Researcher: The target is an IrrE N-terminal-like domain-containing protein from Candidatus Moranbacteria: MYSYRSTIGLFIQPYFFMEIYFEYNDESVRRSIDILRPFLPGIPESMHFRYPEELLAGKDNSSVIENDDHLYDASNMKNALAYLWREKRNVLSNALVAYCEKGGISLYEEYSCAMTFYGPYGFYELPCNIFLNVAMGKDVEFLFETMLHELLHIVLNNQLENLPYVEREKMVDNTFVKIWGDEFPSYEKQLFE

The starting binder is a nanobody: QVQLQESGGGLVQPGGSLRLSCAASGSTSSIEFMGWYRQVPGKERELVATINSGGGTYFADSARGRFTISRGNAKNTVYLQMNNLKPEDTAVYYCWSHEYLFDGPSTWGQGTQVTVSS

Here is the predicted structure of the unmutated complex.
């Protein structure tokens, strides 16, 4: 598994420039299932969440892949997300880099964003892997904002580490709006009671 | 910060039993999940079992029916009862804790060796 994208031959120019690589393949889908498995006993009924029904019944996950992946058009969603990133990369990356430099926060040169059919809308695996669930009826703009939200969880991990859940989500949402709010005026902060 | 301390590993004959214990200390109030992973040298860690704060459990196929997982009275200790042990259960067993759901932090213990051999 990749720990650092820059060490896999995707090393970038003399000045730092953040990149996100988009993927969809059987290995990353299976990886998404493995990441979600320990949390299955605690998933609230109200959460938008998807998991293979065969694995909820205790079957071996090594053979479980969604047979109707063409139904969700994951390859086209991957391409659409990659296109949006290419179009917005300079503005989004410059804002994030500036924020991180001011705060002494380290960034990787490369992150991955993989399509899956499972889990919540988005989730992540440290140090640099994002997963997006394309099977729950959301459009490309929603999933792109979700990707950026999960990216901030990764980037701010050290700053979030000791915060309670509500404060972690508030910090991520506030940072999103602070650095990217002009690009995403419809971004919805989570409401907390 | 959360710290995890495992105990209960050791050498056991095939068909035997062991009970692993893990005590969490520090800032434990937000722990929602605790559980056990195991690792054979040269392989990735694999999930064995998890338990949430409400007592819900999940078991990997290799553990289902042979292992049970439980929490202690204060919910800061987790136990893995391993029965009918097989040589393929030989591994380092790691306690794992996690706060909240997916976006929370994980903590890992240092591991305890379980060896099943005749």
């Amino acid at each position: 598994m990749y720990s650092y994208r820059s060490t896999i031959g995707l090393f970038i120019q003399p000045y730092f420039f953040m990149e996100i690589y988009f993927e969809y393949n059987d290995e990353s889908v299976r990886r998404s299932i493995d990441i979600l498995r320990p949390f299955l006993p605690g998933i609230p009924e109200s959460m938008h969440f998807r998991y293979p029904e065969e694995l909820l019944a205790g079957k071996d996950n090594s053979s479980v892949i969604e047979n109707d992946d063409h139904l969700y058009d994951a390859s086209n969603m991957k391409n659409a997300l990659a296109y949006l990133w290419r179009e917005k990369r300079n503005v989004l990356s410059n804002a994030l880099v500036a924020y991180c430099e001011k705060g002494g926060i380290s960034l990787y040169e490369e992150y991955s964003c993989a399509m899956t059919f499972y889990g919540p809308y988005g989730f992540y695996e440290l140090p640099c892997n994002i997963f997006l669930n394309v099977a729950m009826g959301k459009d490309v703009e929603f999933l792109f904002e979700t990707m950026l939200h999960e990216l901030l969880h990764i980037v701010l991990n050290n700053q979030l580490e000791n915060l309670p859940y509500v404060e972690r989500e508030k910090m991520v949402d506030n940072t999103f709006v602070k650095i990217w709010g002009d690009e995403f005026p419809s971004y919805e902060k989570q409401l907390f009671e | 910060q959360v710290q995890l301390q495992e105990s209960g590993g050791g050498l056991v004959q095939p068909g035997g039993s062991l009970r692993l214990s893990c005590a969490a200390s520090g800032s434990t109030s937000s722990i929602e999940f605790m559980g056990w992973y195991r690792q054979v040298p040269g392989k990735e860690r694999e999930l064995v079992a998890t338990i949430n704060s409400g007592g819900g459990t999940y078991f990997a196929d290799s553990a289902r029916g042979r292992f049970t997982i439980s929490r202690g009275n204060a919910k800061n200790t987790v136990y893995l009862q391993m029965n009918n042990l097989k040589p393929e259960d030989t591994a380092v067993y790691y306690c794992w804790s996690h706060e909240y759901l997916f976006d929370g932090p994980s903590t890992w213990g240092q591991g305890t060796q379980v060896t099943v051999s005749s």

How does it sit?

Modeller: Its CDR3 loop puts Phe102 in a hydrophobic pocket formed by the target's Leu36, Phe39, Ile43, Met47, Phe49 and Pro120. CDR1, CDR2 and the framework cover the target's stretch from Arg37 to Gly42. Numbering is sequential along each chain, rather than by an antibody scheme. All structures and outcomes here are computed, with no measurements behind them. This design is the baseline until a mutant outranks it.

Researcher: Briefly: L101K+D103L and binding?

Modeller: Predicted to impair it severely. In CDR3, Leu101 rests on the target's Met47, while Asp103 hydrogen-bonds through its backbone to the target's Tyr124 and Arg168. The mutant has no reliable placement. Putting charge at a greasy contact and grease at a polar one could both hurt.

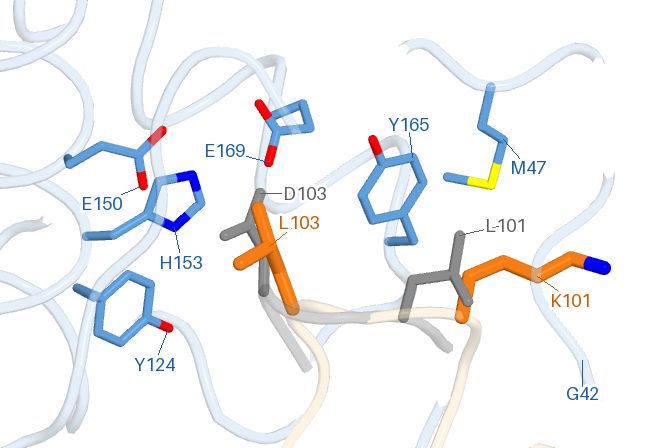
L101K+D103L near the target's Met47, Tyr124 and Glu169, with old side chains gray, new ones orange and target residues blue. Throughout, dashed lines are the polar contacts of just the one model drawn; the text goes by what most predictions agree on, which may be fewer bonds.

Researcher: How should Y58N+D103Y rank against the baseline?

Modeller: Far below it in the predictions, with no dependable pose. CDR2's Tyr58 lies across the target's Arg37, Leu40 and Pro41 and hydrogen-bonds to the arginine. Asparagine may be too short to do that, or tyrosine too bulky at 103.

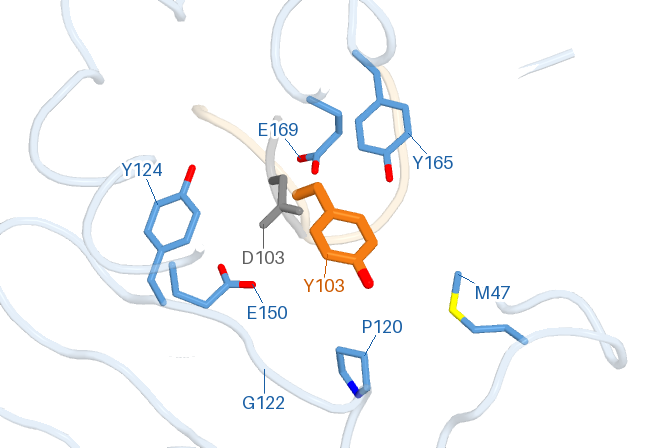
D103Y near the target's Tyr124, Glu150 and Tyr165.

Researcher: Would N52S+S106G bind weaker or stronger?

Modeller: Much weaker, the prediction says, and its position is uncertain. CDR2's Asn52 hydrogen-bonds to the backbone of the target's Pro41, which serine may not reach. Ser106 has no steady target contact, but glycine there could loosen CDR3.

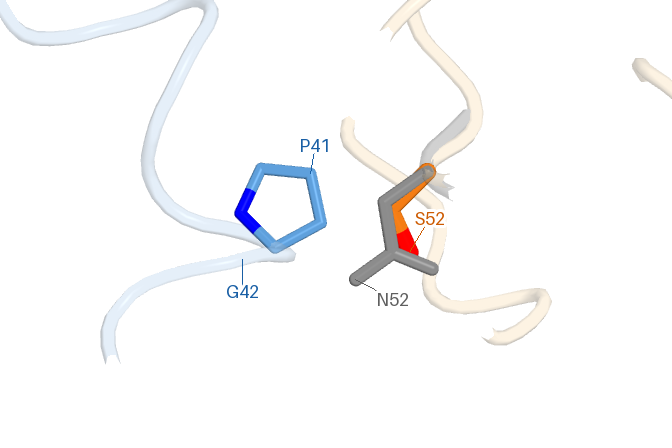
N52S overlaid on the earlier pose, beside the target's Pro41 and Gly42.

Researcher: What does F102G+D103R do to binding?

Modeller: It is expected to impair it. Gly102 leaves the pocket essentially empty, and the binder's Tyr100 loses its backbone hydrogen bond to the target's Tyr165. Arg103 forms salt bridges with the target's Glu150 and Glu169, but these apparently cannot make up for the losses.

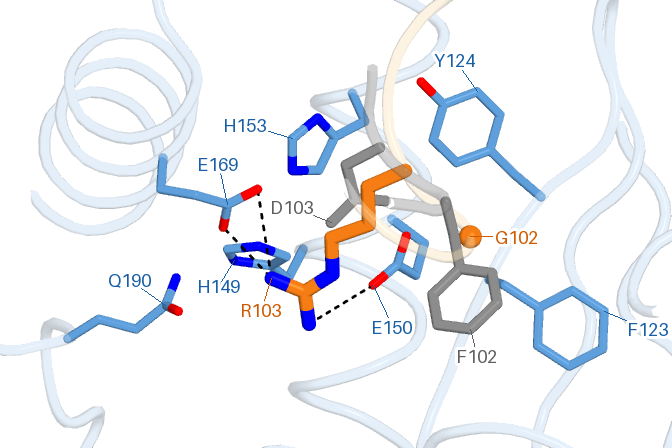
D103R+F102G with the target's Phe123, Tyr124, Glu150 and Glu169.

Researcher: Where does S30N+Y58E rank?

Modeller: Above the baseline in predicted binding, so it takes over. Glu58 replaces tyrosine's hydrogen bond to the target's Arg37 with a salt bridge. The binder's Asp61 and the backbone of Phe59 also engage that arginine. Complementary charge is a plausible explanation, although CDR1's position 30, with no steady contact before or after, could contribute indirectly.

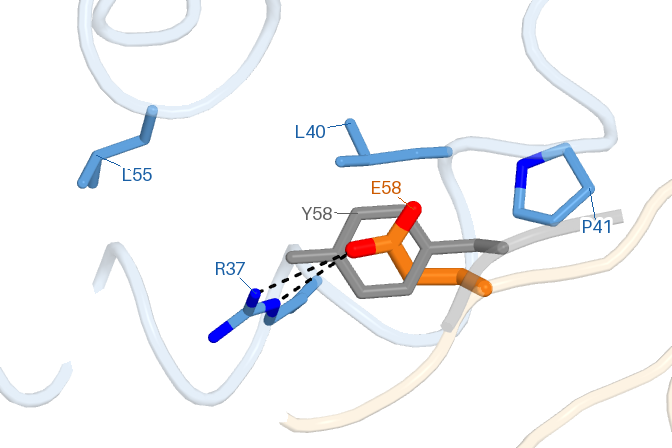
Y58E beside the target's Arg37, Leu40 and Pro41.

Researcher: Is Y100F+D103Q weaker or stronger?

Modeller: Most likely stronger, as modelled, and it becomes the baseline. Phe100 gives up a hydrogen bond but stays against the target's Pro164, Tyr165 and Arg168. Asp103 sat near the target's like-charged Glu169, whereas neutral Gln103 hydrogen-bonds to it and to Arg168. Relieving that repulsion may help. The binder's Gly104 also gains a backbone bond to the target's Tyr124.

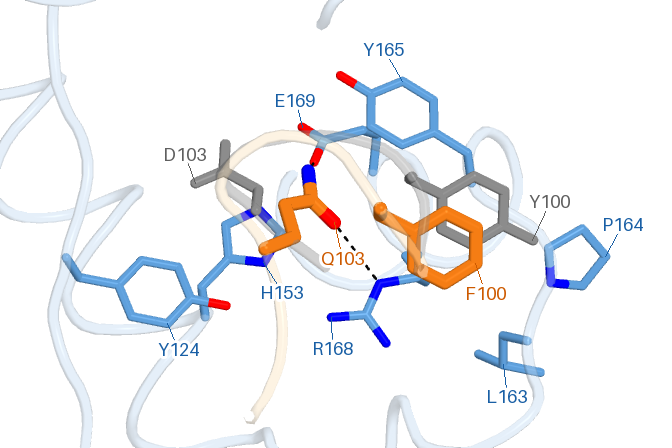
D103Q+Y100F with the target's Tyr165, Arg168 and Glu169.

Researcher: G104Y+P105T and binding?

Modeller: A large predicted loss, with no trustworthy pose. Gly104 makes that backbone bond, and Pro105 touches the target's Leu126. Glycine permits unusual backbone angles and proline restricts them, so replacing both may distort CDR3.

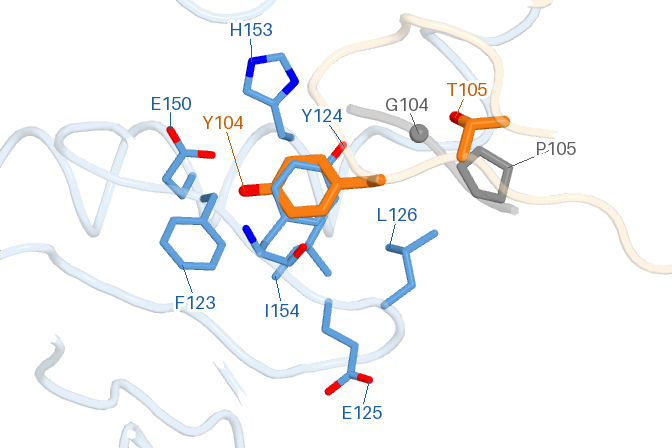
G104Y+P105T overlaid on the earlier pose, near the target's Tyr124 and Leu126.

Researcher: How does F33L+T50V compare with the baseline?

Modeller: It is computed to fall far below. In CDR1, Leu33 still meets the target's Phe39 but touches Pro41 instead of Gly42. In CDR2, valine resembles threonine in shape but lacks its hydroxyl, and the hydrogen bond to the target's Pro38 backbone disappears. Either the flat ring or the hydroxyl could be what is missed.

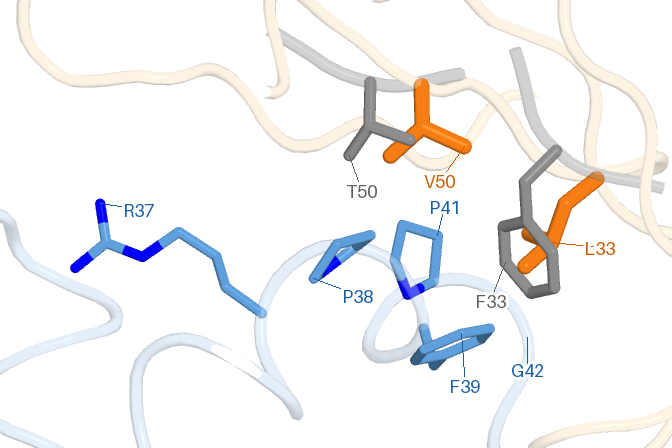
F33L+T50V against the target's Pro38, Phe39 and Pro41.

Researcher: Would E58Y+F100Y weaken or strengthen binding?

Modeller: Probably neither; the predictions are roughly equal, and the baseline stays. The salt bridges to the target's Arg37 go, but the restored Tyr58 and Tyr100 hydrogen-bond to the backbones of the target's Leu55 and Leu163, respectively. So the earlier gains may owe more to Asn30 and Gln103, or these reversals may offset each other.

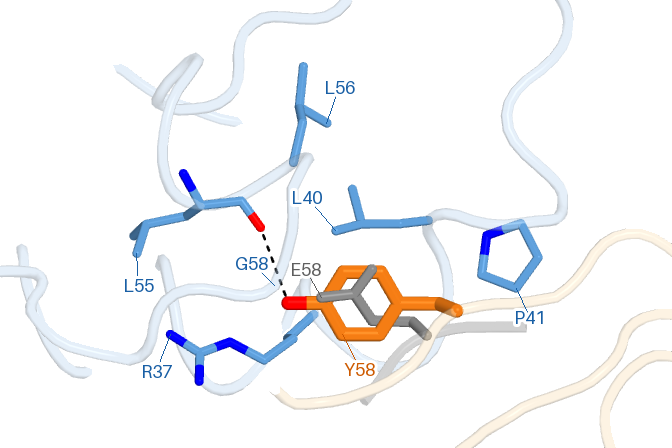
E58Y near the target's Arg37, Pro41 and Leu55.

Researcher: What is the effect of H98M+F102V?

Modeller: Binding is predicted to suffer badly, and no convincing pose emerges. CDR3's His98 leans on the target's Phe39, which also lines the pocket for Phe102. Methionine loses the polar ring and valine may underfill the pocket, but their effects cannot be separated.

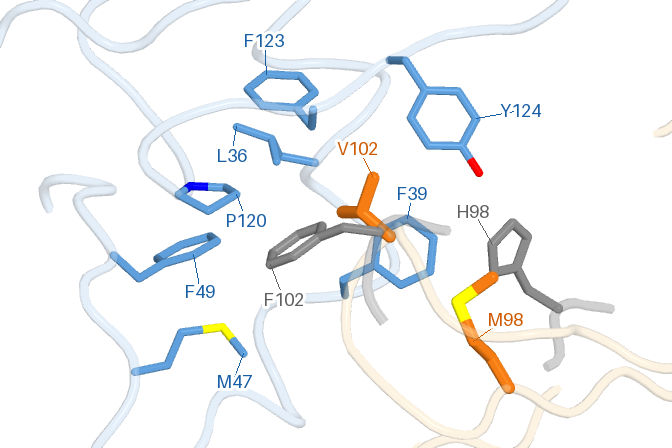
F102V+H98M with the target's Leu36, Phe39 and Phe49.

Researcher: Where would F102I+Q103S stand?

Modeller: Above the baseline, by prediction, and both mutations carry forward. Ile102 keeps phenylalanine's pocket contacts and adds the target's Phe123. Ser103 trades glutamine's bonds to the target's Arg168 and Glu169 for one to the Tyr124 backbone. The binder's Asn30 now bonds to the target's Leu163 backbone too. The smaller pair may let the loop seat more closely.

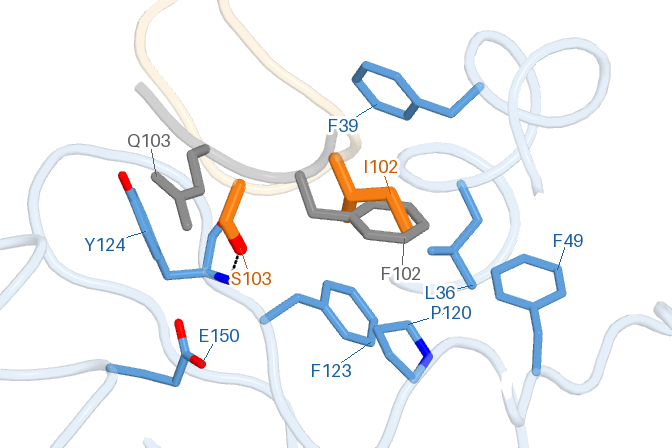
F102I+Q103S among the target's Phe39, Phe49, Phe123 and Tyr124.

Researcher: Does L101T+G104A come out weaker or stronger?

Modeller: Much weaker, most likely, going by the model. Leu101 covers the target's Phe39, Gly42, Ile43 and Met47, while Thr101 leaves that patch for Tyr165. Ala104 only grazes the target's Tyr124, and both it and Ser103 lose their bonds to that residue. This suggests the loop is displaced.

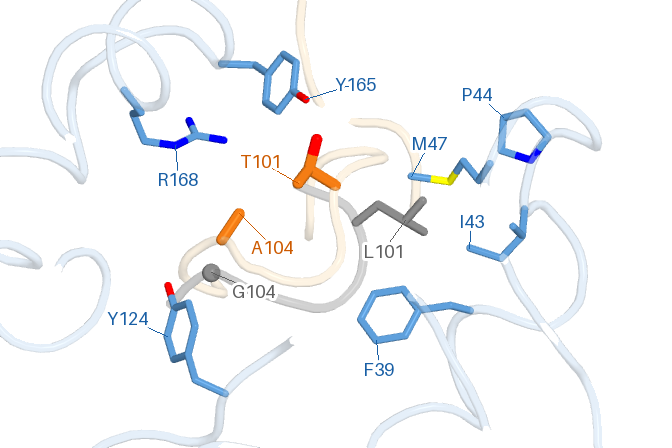
L101T+G104A with the target's Phe39, Met47, Tyr124 and Tyr165.

Researcher: And binding with F33Y+G104S?

Modeller: Heavily impaired in the prediction, with no settled placement. Tyr33 adds a hydroxyl where phenylalanine meets the target's Phe39 and Gly42. Ser104 again puts a side chain at the glycine that bonds to the target's Tyr124. Space may be tight at either site.

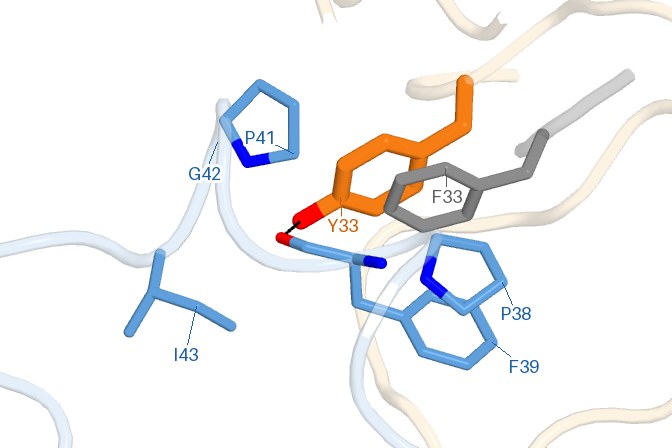
F33Y beside the target's Phe39, Pro41 and Gly42.

Researcher: How should F100L+S103T be ranked?

Modeller: Far below the baseline, as computed. Leu100 still touches the target's Tyr165 and Arg168, and Thr103 still bonds to its Tyr124, now through the binder's backbone. Such similar contacts do not explain the drop, though losing the aromatic face or adding a branch could matter.

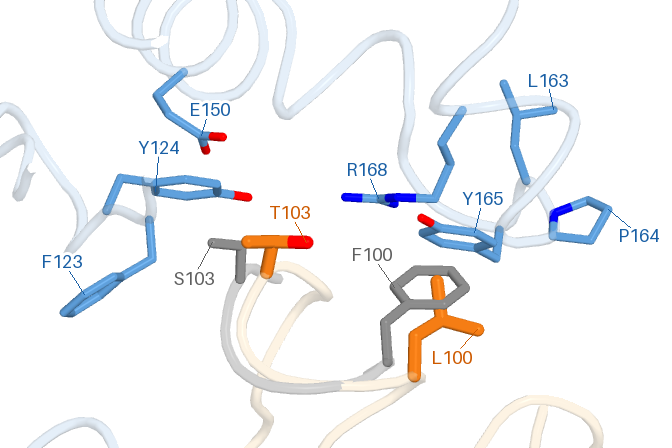
F100L+S103T near the target's Tyr124, Tyr165 and Arg168.

Researcher: Would H98N+I102F bind weaker or stronger?

Modeller: It is expected to be far weaker. Asn98 still touches the target's Phe39, and Phe102 occupies the pocket without reaching Phe123. The binder's Asn30 and Ser103 lose their bonds to the target's backbone. Phenylalanine served in earlier baselines, which casts suspicion on Asn98, but it may also suit this altered loop less well.

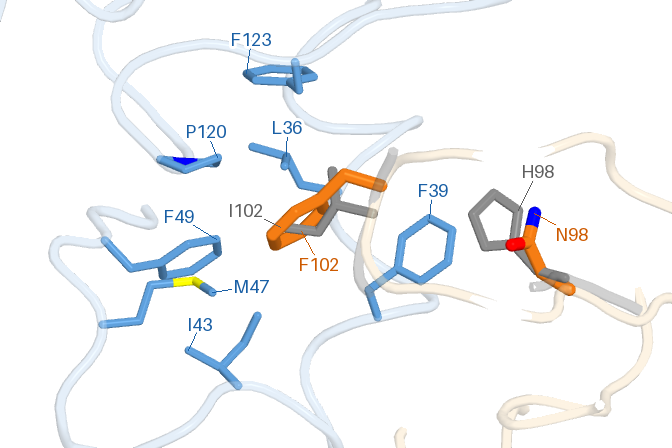
I102F+H98N with the target's Phe39, Phe49 and Phe123.

Researcher: What does N30Q+H98L mean for binding?

Modeller: A steep predicted decline, with the pose unresolved. Glutamine's extra length may spoil Asn30's bond to the target's Leu163 backbone. Leucine offers the target's Phe39 a greasy surface but lacks histidine's ring and polarity.

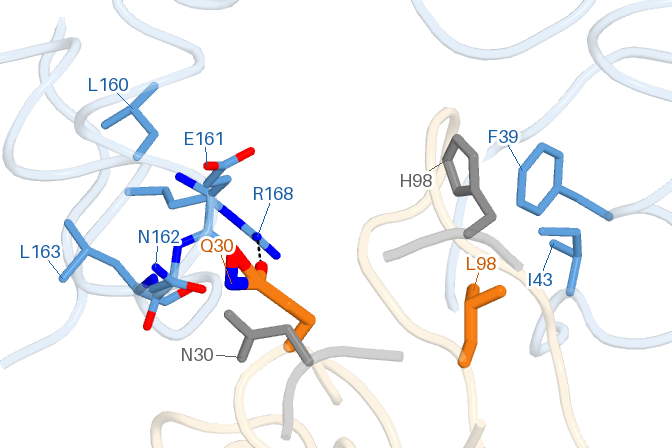
N30Q+H98L near the target's Phe39, Asn162 and Leu163.

Researcher: How does T57S+H98S rank?

Modeller: Far below the baseline in the predictions. CDR2's position 57 only brushes the target's Pro41 before and after, and Ser98 still contacts Phe39, so the contacts explain little. Every mutant replacing His98 fares badly, which suggests its ring matters, though each carries another mutation.

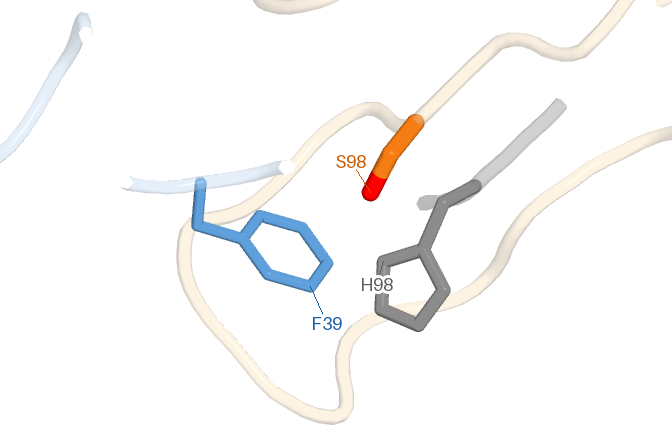
H98S beside the target's Phe39.

Researcher: Which design is best overall?

Modeller: The one carrying S30N+Y58E+Y100F+F102I+D103S relative to the start. It is predicted to bind far better, with a confidently modelled interface: QVQLQESGGGLVQPGGSLRLSCAASGSTSNIEFMGWYRQVPGKERELVATINSGGGTEFADSARGRFTISRGNAKNTVYLQMNNLKPEDTAVYYCWSHEFLISGPSTWGQGTQVTVSS

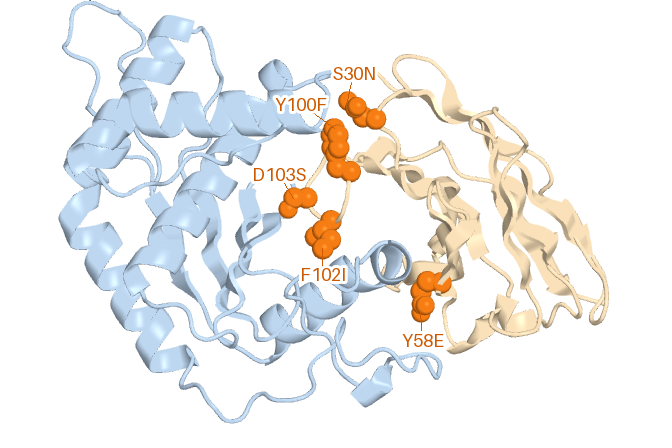
The final complex, with the target pale blue, the binder pale orange and side chains that differ from the start as orange spheres.

Researcher: What does this target want from a binder?

Modeller: The predictions favor hydrophobic coverage around the target's Phe39, bordered by hydrogen bonds to its backbone. On the binder, that means isoleucine or another sizeable hydrophobe in the pocket at 102, leucine at 101, and the rings of Phe33, Trp96 and His98 against the target's Phe39. An aromatic residue at 100 suits the target's Tyr165 and Arg168.

At the edges, they favor the binder's Ser103 and Gly104 along the target's Tyr124, and its Asn30, Thr50 and Asn52 bonding to the target's Leu163, Pro38 and Pro41, respectively. Glutamate at 58 complements the target's Arg37, though tyrosine appears workable.

They argue against emptying the pocket, making 101 polar, replacing His98, adding any side chain at 104, or placing a negative charge near the target's Glu169. Because the mutations come in pairs, each preference for a single position remains an inference.